# A minibinder against ribonuclease VapC

The target is ribonuclease VapC from Spirosomataceae, or possibly one domain of it. Its site is mostly helical, with a few loop residues, and faces two helices of a 65-residue minibinder.

Target: MSGTKILIDTNIAINLFKGDDRLGLLLQDREAYISFISELELLGYQAITIEEESSSVEMFLDECTIIGINSGIKEITTYVQRQYNLKLRDAIIAATSIFLGIPLLSTDNGFERVRELIFIFYEP

Starting binder: NKMEILWDLLDELFEEGFSEENIIAMFKAFFKGDYDEMKEIIEDFFEEKGEDIDEEVEELFEKLQ

This is the structural model for those sequences.
């Protein structure tokens, strides 16, 4: 049950929309979670992309679980910013994954240095 | 690129105490291209604190436009 949950970032979602079949197989049968900041970034992407991808964004956002910033996530955000010199975007993503106790899937290898994170690096 | 500048601006504002609601409002204004609304959000935030707008915040906002 909890072993199927995975947090993904904006770039993972975009790669999925662009037809990355390998990524589709990796994510099948998993419960996708995203940070509210990834939702905001995807809505911005939706406004400028082609109609086919725009429909994919809409469907994805309807099916995923979107996580806001609560006091626990905010506390962890501040901690990882200081401890690992993460900028806000990456710090919120890492903190969300840590708070929920679920792995993060990302194309950004910079997350590797975050010791508290269960990080899965994806090379597209 | 403007998205990277936006995140740098939000990083500075978060250090100053920006909330989730403030972050969401800034993103929404940015996507509308409503830089006057963004300026109001920043000004209101610092006014509520009784502080002058941070110099780095001003610089980043100018770069964003």
């Amino acid at each position: 049950m909890s072993g199927t949950k995975i947090l993904i970032d904006t770039n993972i979602a975009i790669n999925l929309f662009k037809g990355d079949d390998r990524l589709g197989l990796l994510l099948q049968d998993r419960e996708a979670y995203i940070s509210f900041i990834s939702e905001l970034e995807l809505l911005g992407y939706q406004a400028i992309t082609i109609e086919e991808e725009s429909s994919s964004v809409e469907m994805f956002l309807d099916e995923c679980t979107i996580i806001g910033i609560n006091s626990g996530i905010k506390e962890i955000t501040t901690y990882v910013q200081r401890q690992y010199n993460l900028k806000l975007r990456d710090a919120i993503i890492a903190a969300t994954s840590i708070f929920l106790g679920i792995p993060l899937l990302s194309t950004d290898n910079g997350f590797e240095r975050v010791r508290e994170l269960i990080f899965i690096f994806y090379e597209p | 690129n403007k998205m990277e500048i936006l995140w740098d601006l939000l990083d500075e504002l978060f250090e100053e105490g920006f909330s989730e609601e403030n972050i969401i409002a800034m993103f929404k204004a940015f996507f509308k291209g409503d830089y006057d609304e963004m300026k109001e959000i920043i000004e209101d935030f610092f006014e509520e604190k009784g502080e002058d707008i941070d110099e780095e915040v001003e610089e980043l906002f100018e770069k964003l436009q």

All structures and binding effects here are computed, not measured. Each trial mutates the parent, meaning the best design so far. The binder residues discussed lie between positions 3 and 31, and higher numbers refer to the target.

## The aromatic residues of helix 1

The binder's Trp7 lies against target Ile37, Glu41, Leu88 and Arg89 and hydrogen-bonds to Glu41. Might W7D make a weaker binder?

Yes, a far weaker one is predicted, and the variant cannot be placed reliably. A small, charged aspartate probably cannot cover the surface that the indole ring spans.

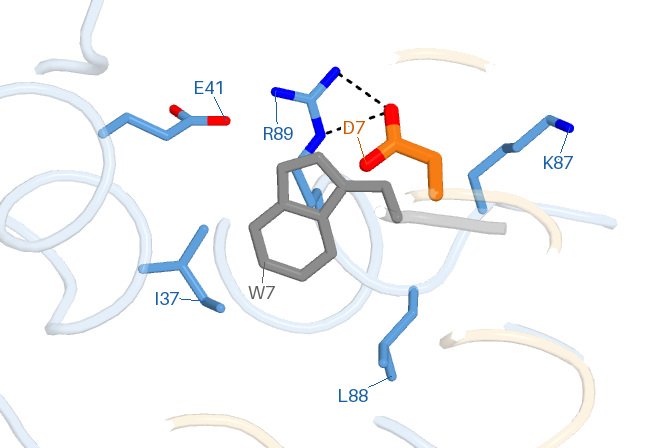
W7D is shown near target Ile37, Glu41, Leu88 and Arg89, with the old side chain gray, the new one orange and the target's residues blue. Here and below, any dashes link polar atoms that lie close in one sampled model; a bond that most other predictions lack is treated as absent in the text.

The binder's Phe14 touches target Lys74, Thr77 and Leu88. Does F14N leave binding unchanged?

No, predicted binding falls sharply. Asn14 keeps Leu88 and hydrogen-bonds to Gln81, but leaves Lys74 and Thr77, while the binder's Asp11 loses its own bond to Gln81. A small amide seems a poor exchange for the ring.

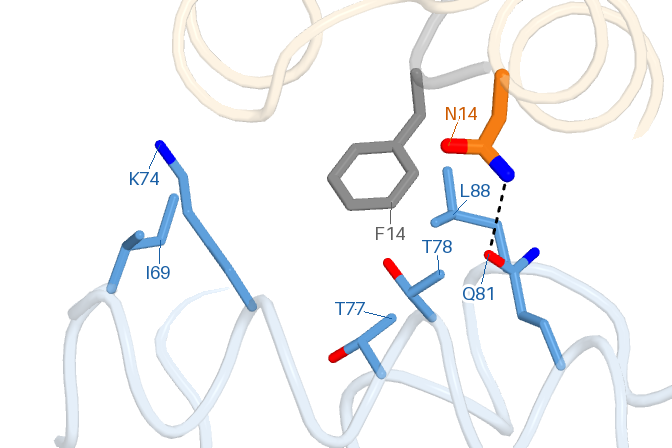
F14N is shown with target Lys74, Thr77, Gln81 and Leu88.

## Beside the target's loops

The binder's Glu20 meets target Phe36, Gly68 and Ile69, hydrogen-bonding to the Ile69 backbone. Suppose E20Q were introduced: what would happen?

Binding is predicted to improve, and this design becomes the parent. Gln20 keeps the backbone bond and still rests against Phe36 and Gly68. A neutral amide probably costs less to bury here than a carboxylate.

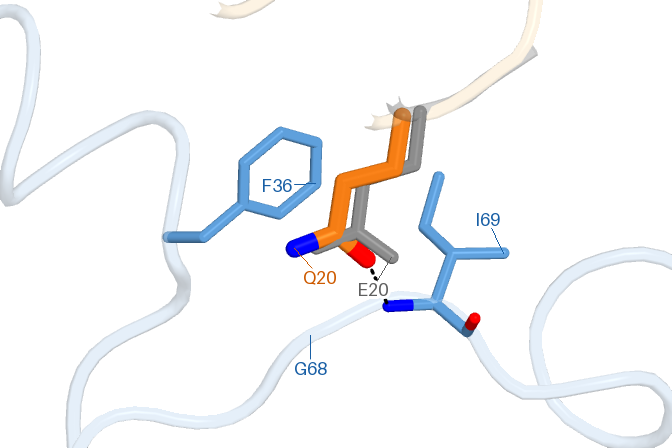
E20Q is shown with target Phe36, Gly68 and Ile69.

With Gln20 holding those contacts, can Q20M be ordered without fear of losing binding?

No, a large drop is expected. Met20 reaches target Ile69, Lys74 and Ile92, but the backbone bond disappears and the binder shifts. Its Asp8 loses a salt bridge to Lys87, and Asp11 parts from Gln81 and Leu88. The bond at position 20 may help keep the interface aligned.

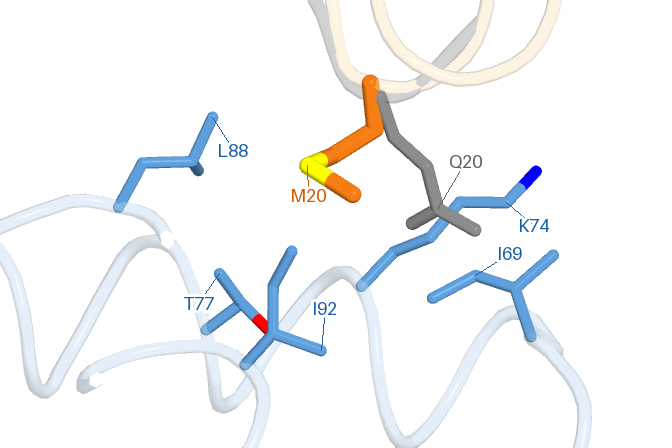
Q20M is shown near target Ile69, Lys74 and Ile92, with the old binder laid onto the new pose.

The binder's Asp11 touches target Leu88 and hydrogen-bonds to its backbone and to Gln81. Would D11Y weaken binding?

Yes, greatly, according to the prediction. Tyr11 touches both residues but makes neither bond, which suggests that short-reach hydrogen bonding matters more here than bulk.

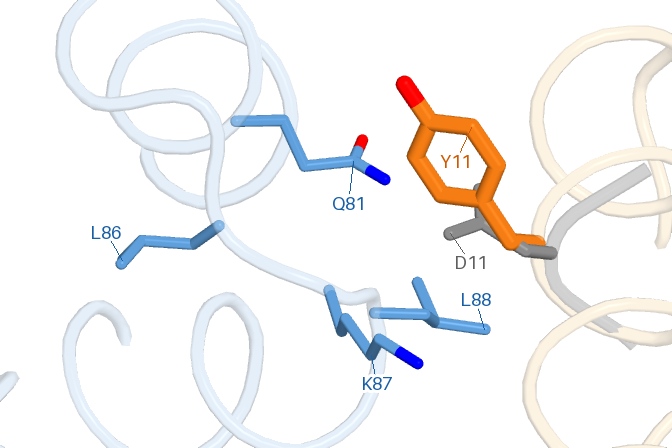
D11Y is shown with target Gln81 and Leu88.

## Across both binder helices

On helix 2, Phe27 rests against target Leu40. Does F27L leave binding as it is?

No, computed binding goes down steeply, and no dependable complex emerges. Leucine is also hydrophobic, so the ring's reach or flat face may be what is missing.

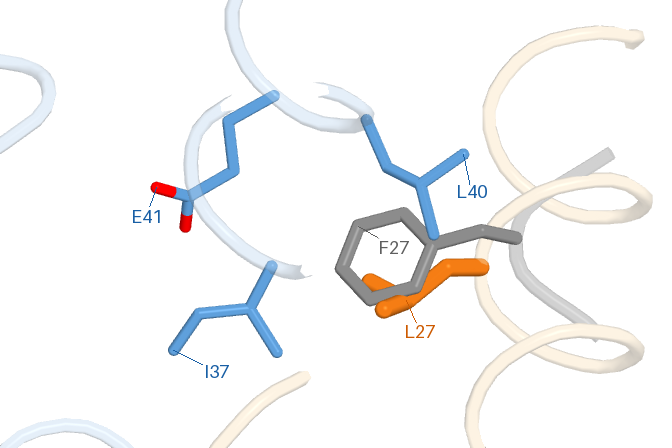
F27L is shown with target Ile37, Leu40 and Glu41.

The parent's Gln20 sits by target Phe36 and Gly68, bonded to the Ile69 backbone. What would happen if Q20I were introduced?

Binding is expected to weaken greatly. Ile20 touches Ile69 without bonding to it, and the binder's Asp8 and Asp11 lose the same contacts as with methionine. This again points to a need for a hydrogen-bonding side chain.

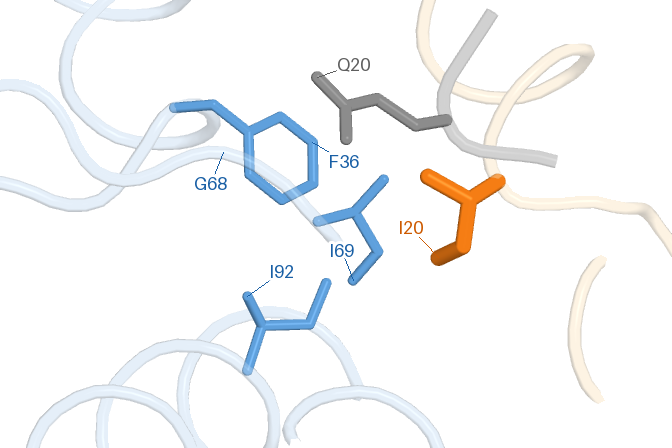
Q20I is shown with target Phe36, Gly68 and Ile69.

F14A removes the binder ring that meets target Lys74, Thr77 and Leu88. Can it be ordered without risk to binding?

No, the predicted loss is large, and the binder's placement becomes uncertain. A lone methyl group presumably leaves this patch uncovered.

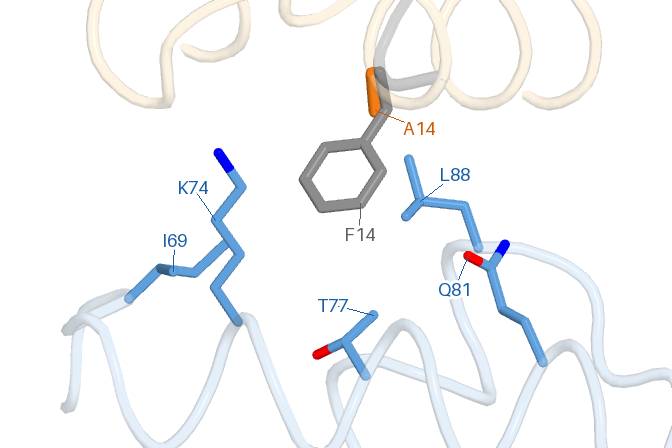
F14A is shown near target Lys74, Thr77 and Leu88, with the variant laid onto the earlier design's pose.

F14I puts a branched hydrophobic side chain where Phe14 meets those same residues. Is the result a weaker binder?

Yes, it is modelled as much weaker, with no trustworthy arrangement on the target. Hydrophobicity alone appears insufficient at position 14.

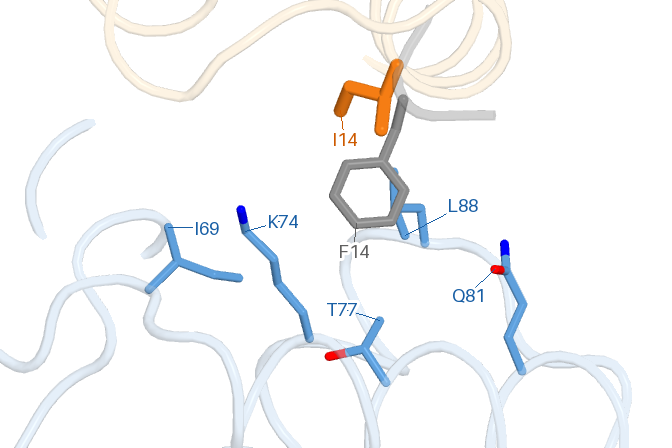
F14I is shown with target Lys74, Thr77 and Leu88.

F27M replaces the binder's ring against target Leu40 with a flexible chain. Is binding unchanged?

No, predicted binding goes down, though less than with leucine. Met27 keeps Leu40, and the binder's Met3, Lys28 and Phe31 gain contacts, but Trp7 no longer lies against target Glu41. Methionine's length may partly stand in for the ring.

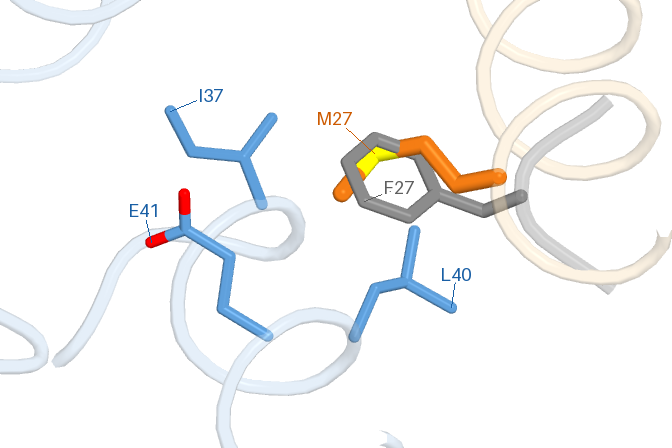
F27M is shown with target Ile37, Leu40 and Glu41.

Suppose F14V replaced the binder's ring beside target Lys74, Thr77 and Leu88. What would become of binding?

It is predicted to weaken severely, and the complex cannot be modelled with confidence. Like alanine and isoleucine, valine probably covers too little of the patch.

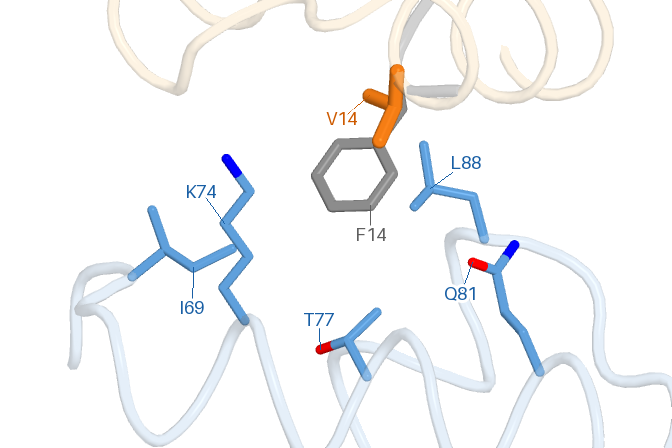
F14V is shown with target Lys74, Thr77 and Leu88.

In the parent carrying Gln20, Trp7 still contacts target Ile37, Glu41, Leu88 and Arg89. Can W7D be ordered in this background without losing binding?

No, a steep fall is again expected, with the binder's position unresolved. The gain at position 20 apparently cannot make up for the indole.

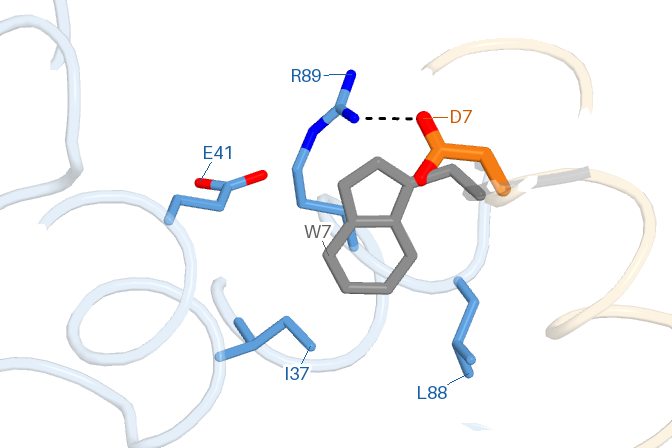
W7D is shown with target Ile37, Glu41, Leu88 and Arg89.

## The flanks of the interface

In the parent, Phe31 touches target Gly44. Might F31Y weaken the binder?

It is predicted to be stronger, in fact, and becomes the parent, with E20Q retained. Tyr31 lies against Leu40 and Gly44 and hydrogen-bonds to the Leu40 backbone. The hydroxyl likely adds an anchor while the ring keeps its contact.

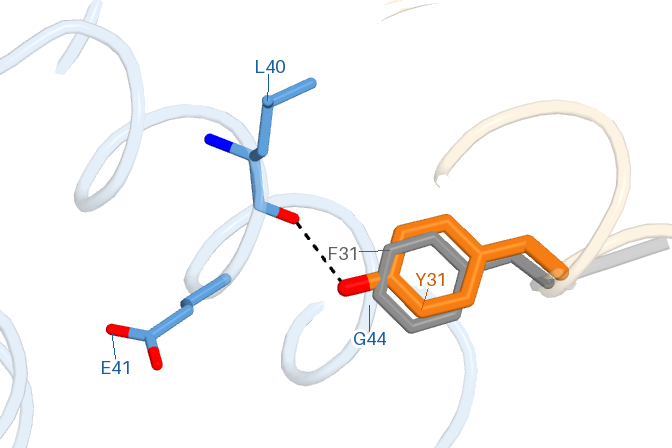
F31Y is shown with target Leu40, Glu41 and Gly44.

This parent's Phe14 contacts target Thr77 and Leu88. Does F14W leave binding unchanged?

Yes, computed binding is about the same, so the parent keeps Phe14. Trp14 also reaches Ile69 and Lys74 and hydrogen-bonds to Gln81, while the binder's Asp11 loses its Gln81 bond. The gains and the loss may cancel, and either large aromatic seems to suit the patch.

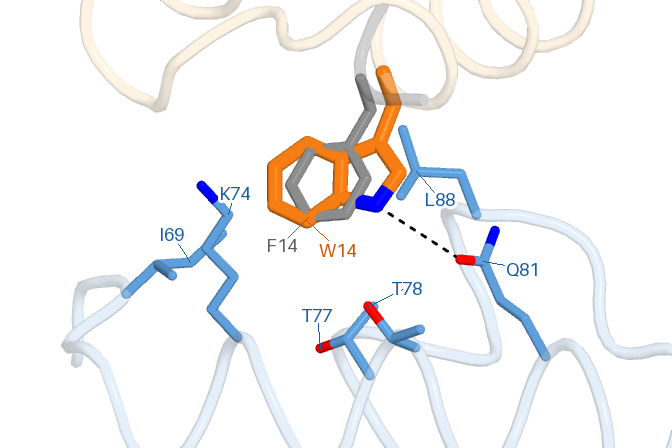
F14W is shown with target Ile69, Lys74, Thr77, Gln81 and Leu88.

## Helix 2 and the start of helix 1

The binder's Ile23 leans on target Phe36. Suppose I23H were introduced: how would binding respond?

A large decline is predicted, with no reliable placement of the binder. A polar imidazole probably fits this hydrophobic contact poorly.

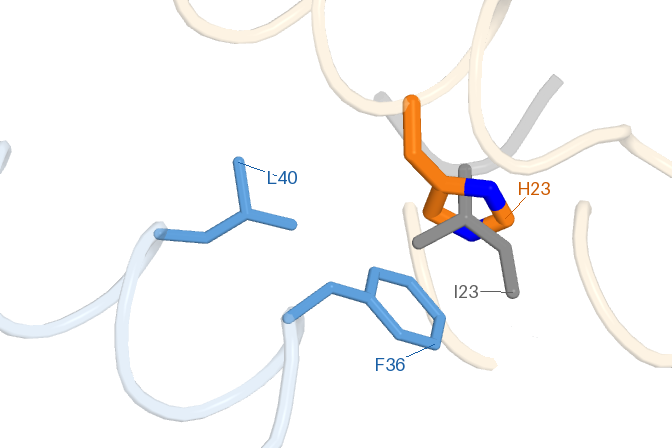
I23H is shown with target Phe36 and Leu40.

The binder's Met3 has no consistent contact with the target. Can M3D be ordered without worry?

No, binding is expected to drop sharply. Asp3 has no lasting contact either, yet the binder's Tyr31 loses its bond to Leu40 while Phe27 gains contact with Glu41. The contacts at position 3 do not explain this result.

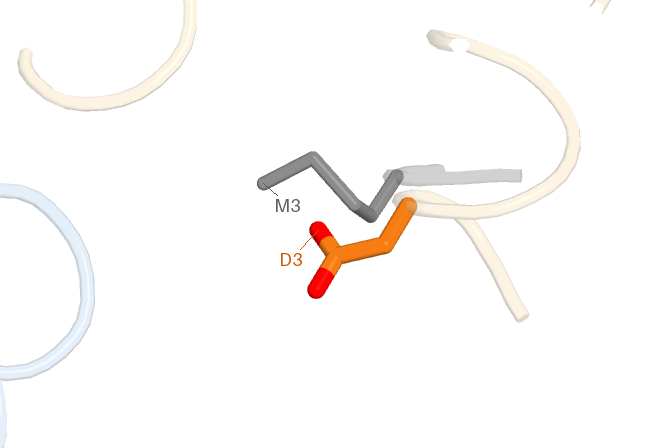
M3D is shown with no target residue close enough to be drawn.

With both Gln20 and Tyr31 present, the binder's Trp7 still meets target Ile37, Glu41, Leu88 and Arg89, bonding to Glu41. Does W7D make this parent a weaker binder?

Yes, far weaker in the prediction. Asp7 forms a salt bridge with Arg89 but gives up Ile37, Glu41 and Leu88. A charge pair seems unable to replace such broad contact.

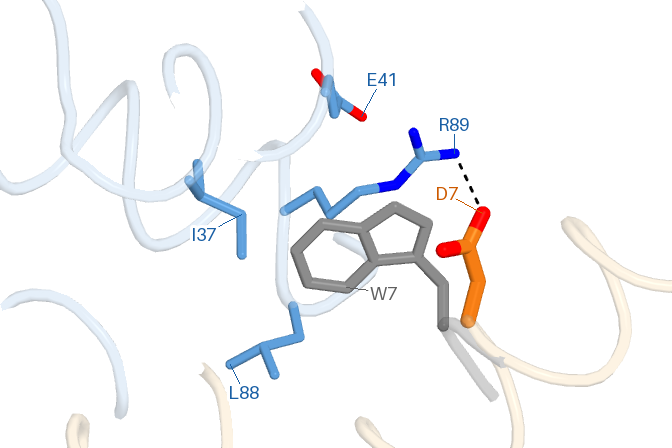
W7D is shown with target Ile37, Glu41, Leu88 and Arg89.

## The whole interface

The best design carries E20Q and F31Y. Its interface is modelled with confidence, and its predicted binding is far better than the starting binder's.

Final binder: NKMEILWDLLDELFEEGFSQENIIAMFKAFYKGDYDEMKEIIEDFFEEKGEDIDEEVEELFEKLQ

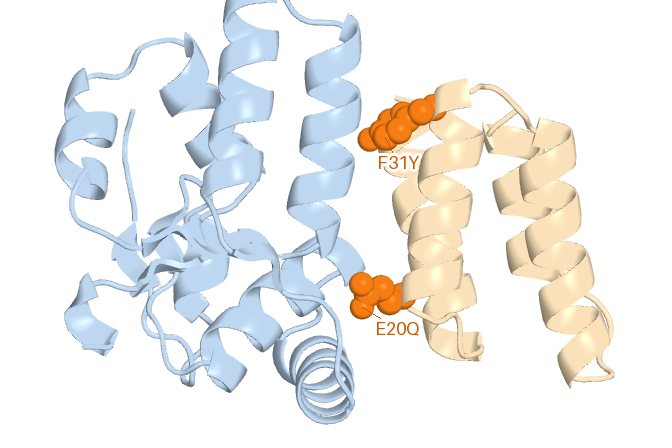
The final complex is shown with the target pale blue, the binder pale orange and the side chains that differ from the start as orange spheres.

On binder helix 1, the predictions favor tryptophan at position 7, spanning target Ile37, Glu41, Leu88 and Arg89. They also favor a hydrogen-bonding aspartate at 11, and phenylalanine or tryptophan at 14 against Thr77 and Leu88. On helix 2, they favor isoleucine at 23 and phenylalanine at 27 against target Phe36 and Leu40, flanked by neutral side chains that bond to the target's backbone: glutamine at 20 and tyrosine at 31. The binder's Asp8 and Ile24 also make contacts, but no trial tests them.

The predictions argue against aspartate at 7, tyrosine at 11, nonaromatic residues at 14 or 27, nonpolar ones at 20 and histidine at 23. They also disfavor aspartate at 3, even though that position makes no consistent contact with the target.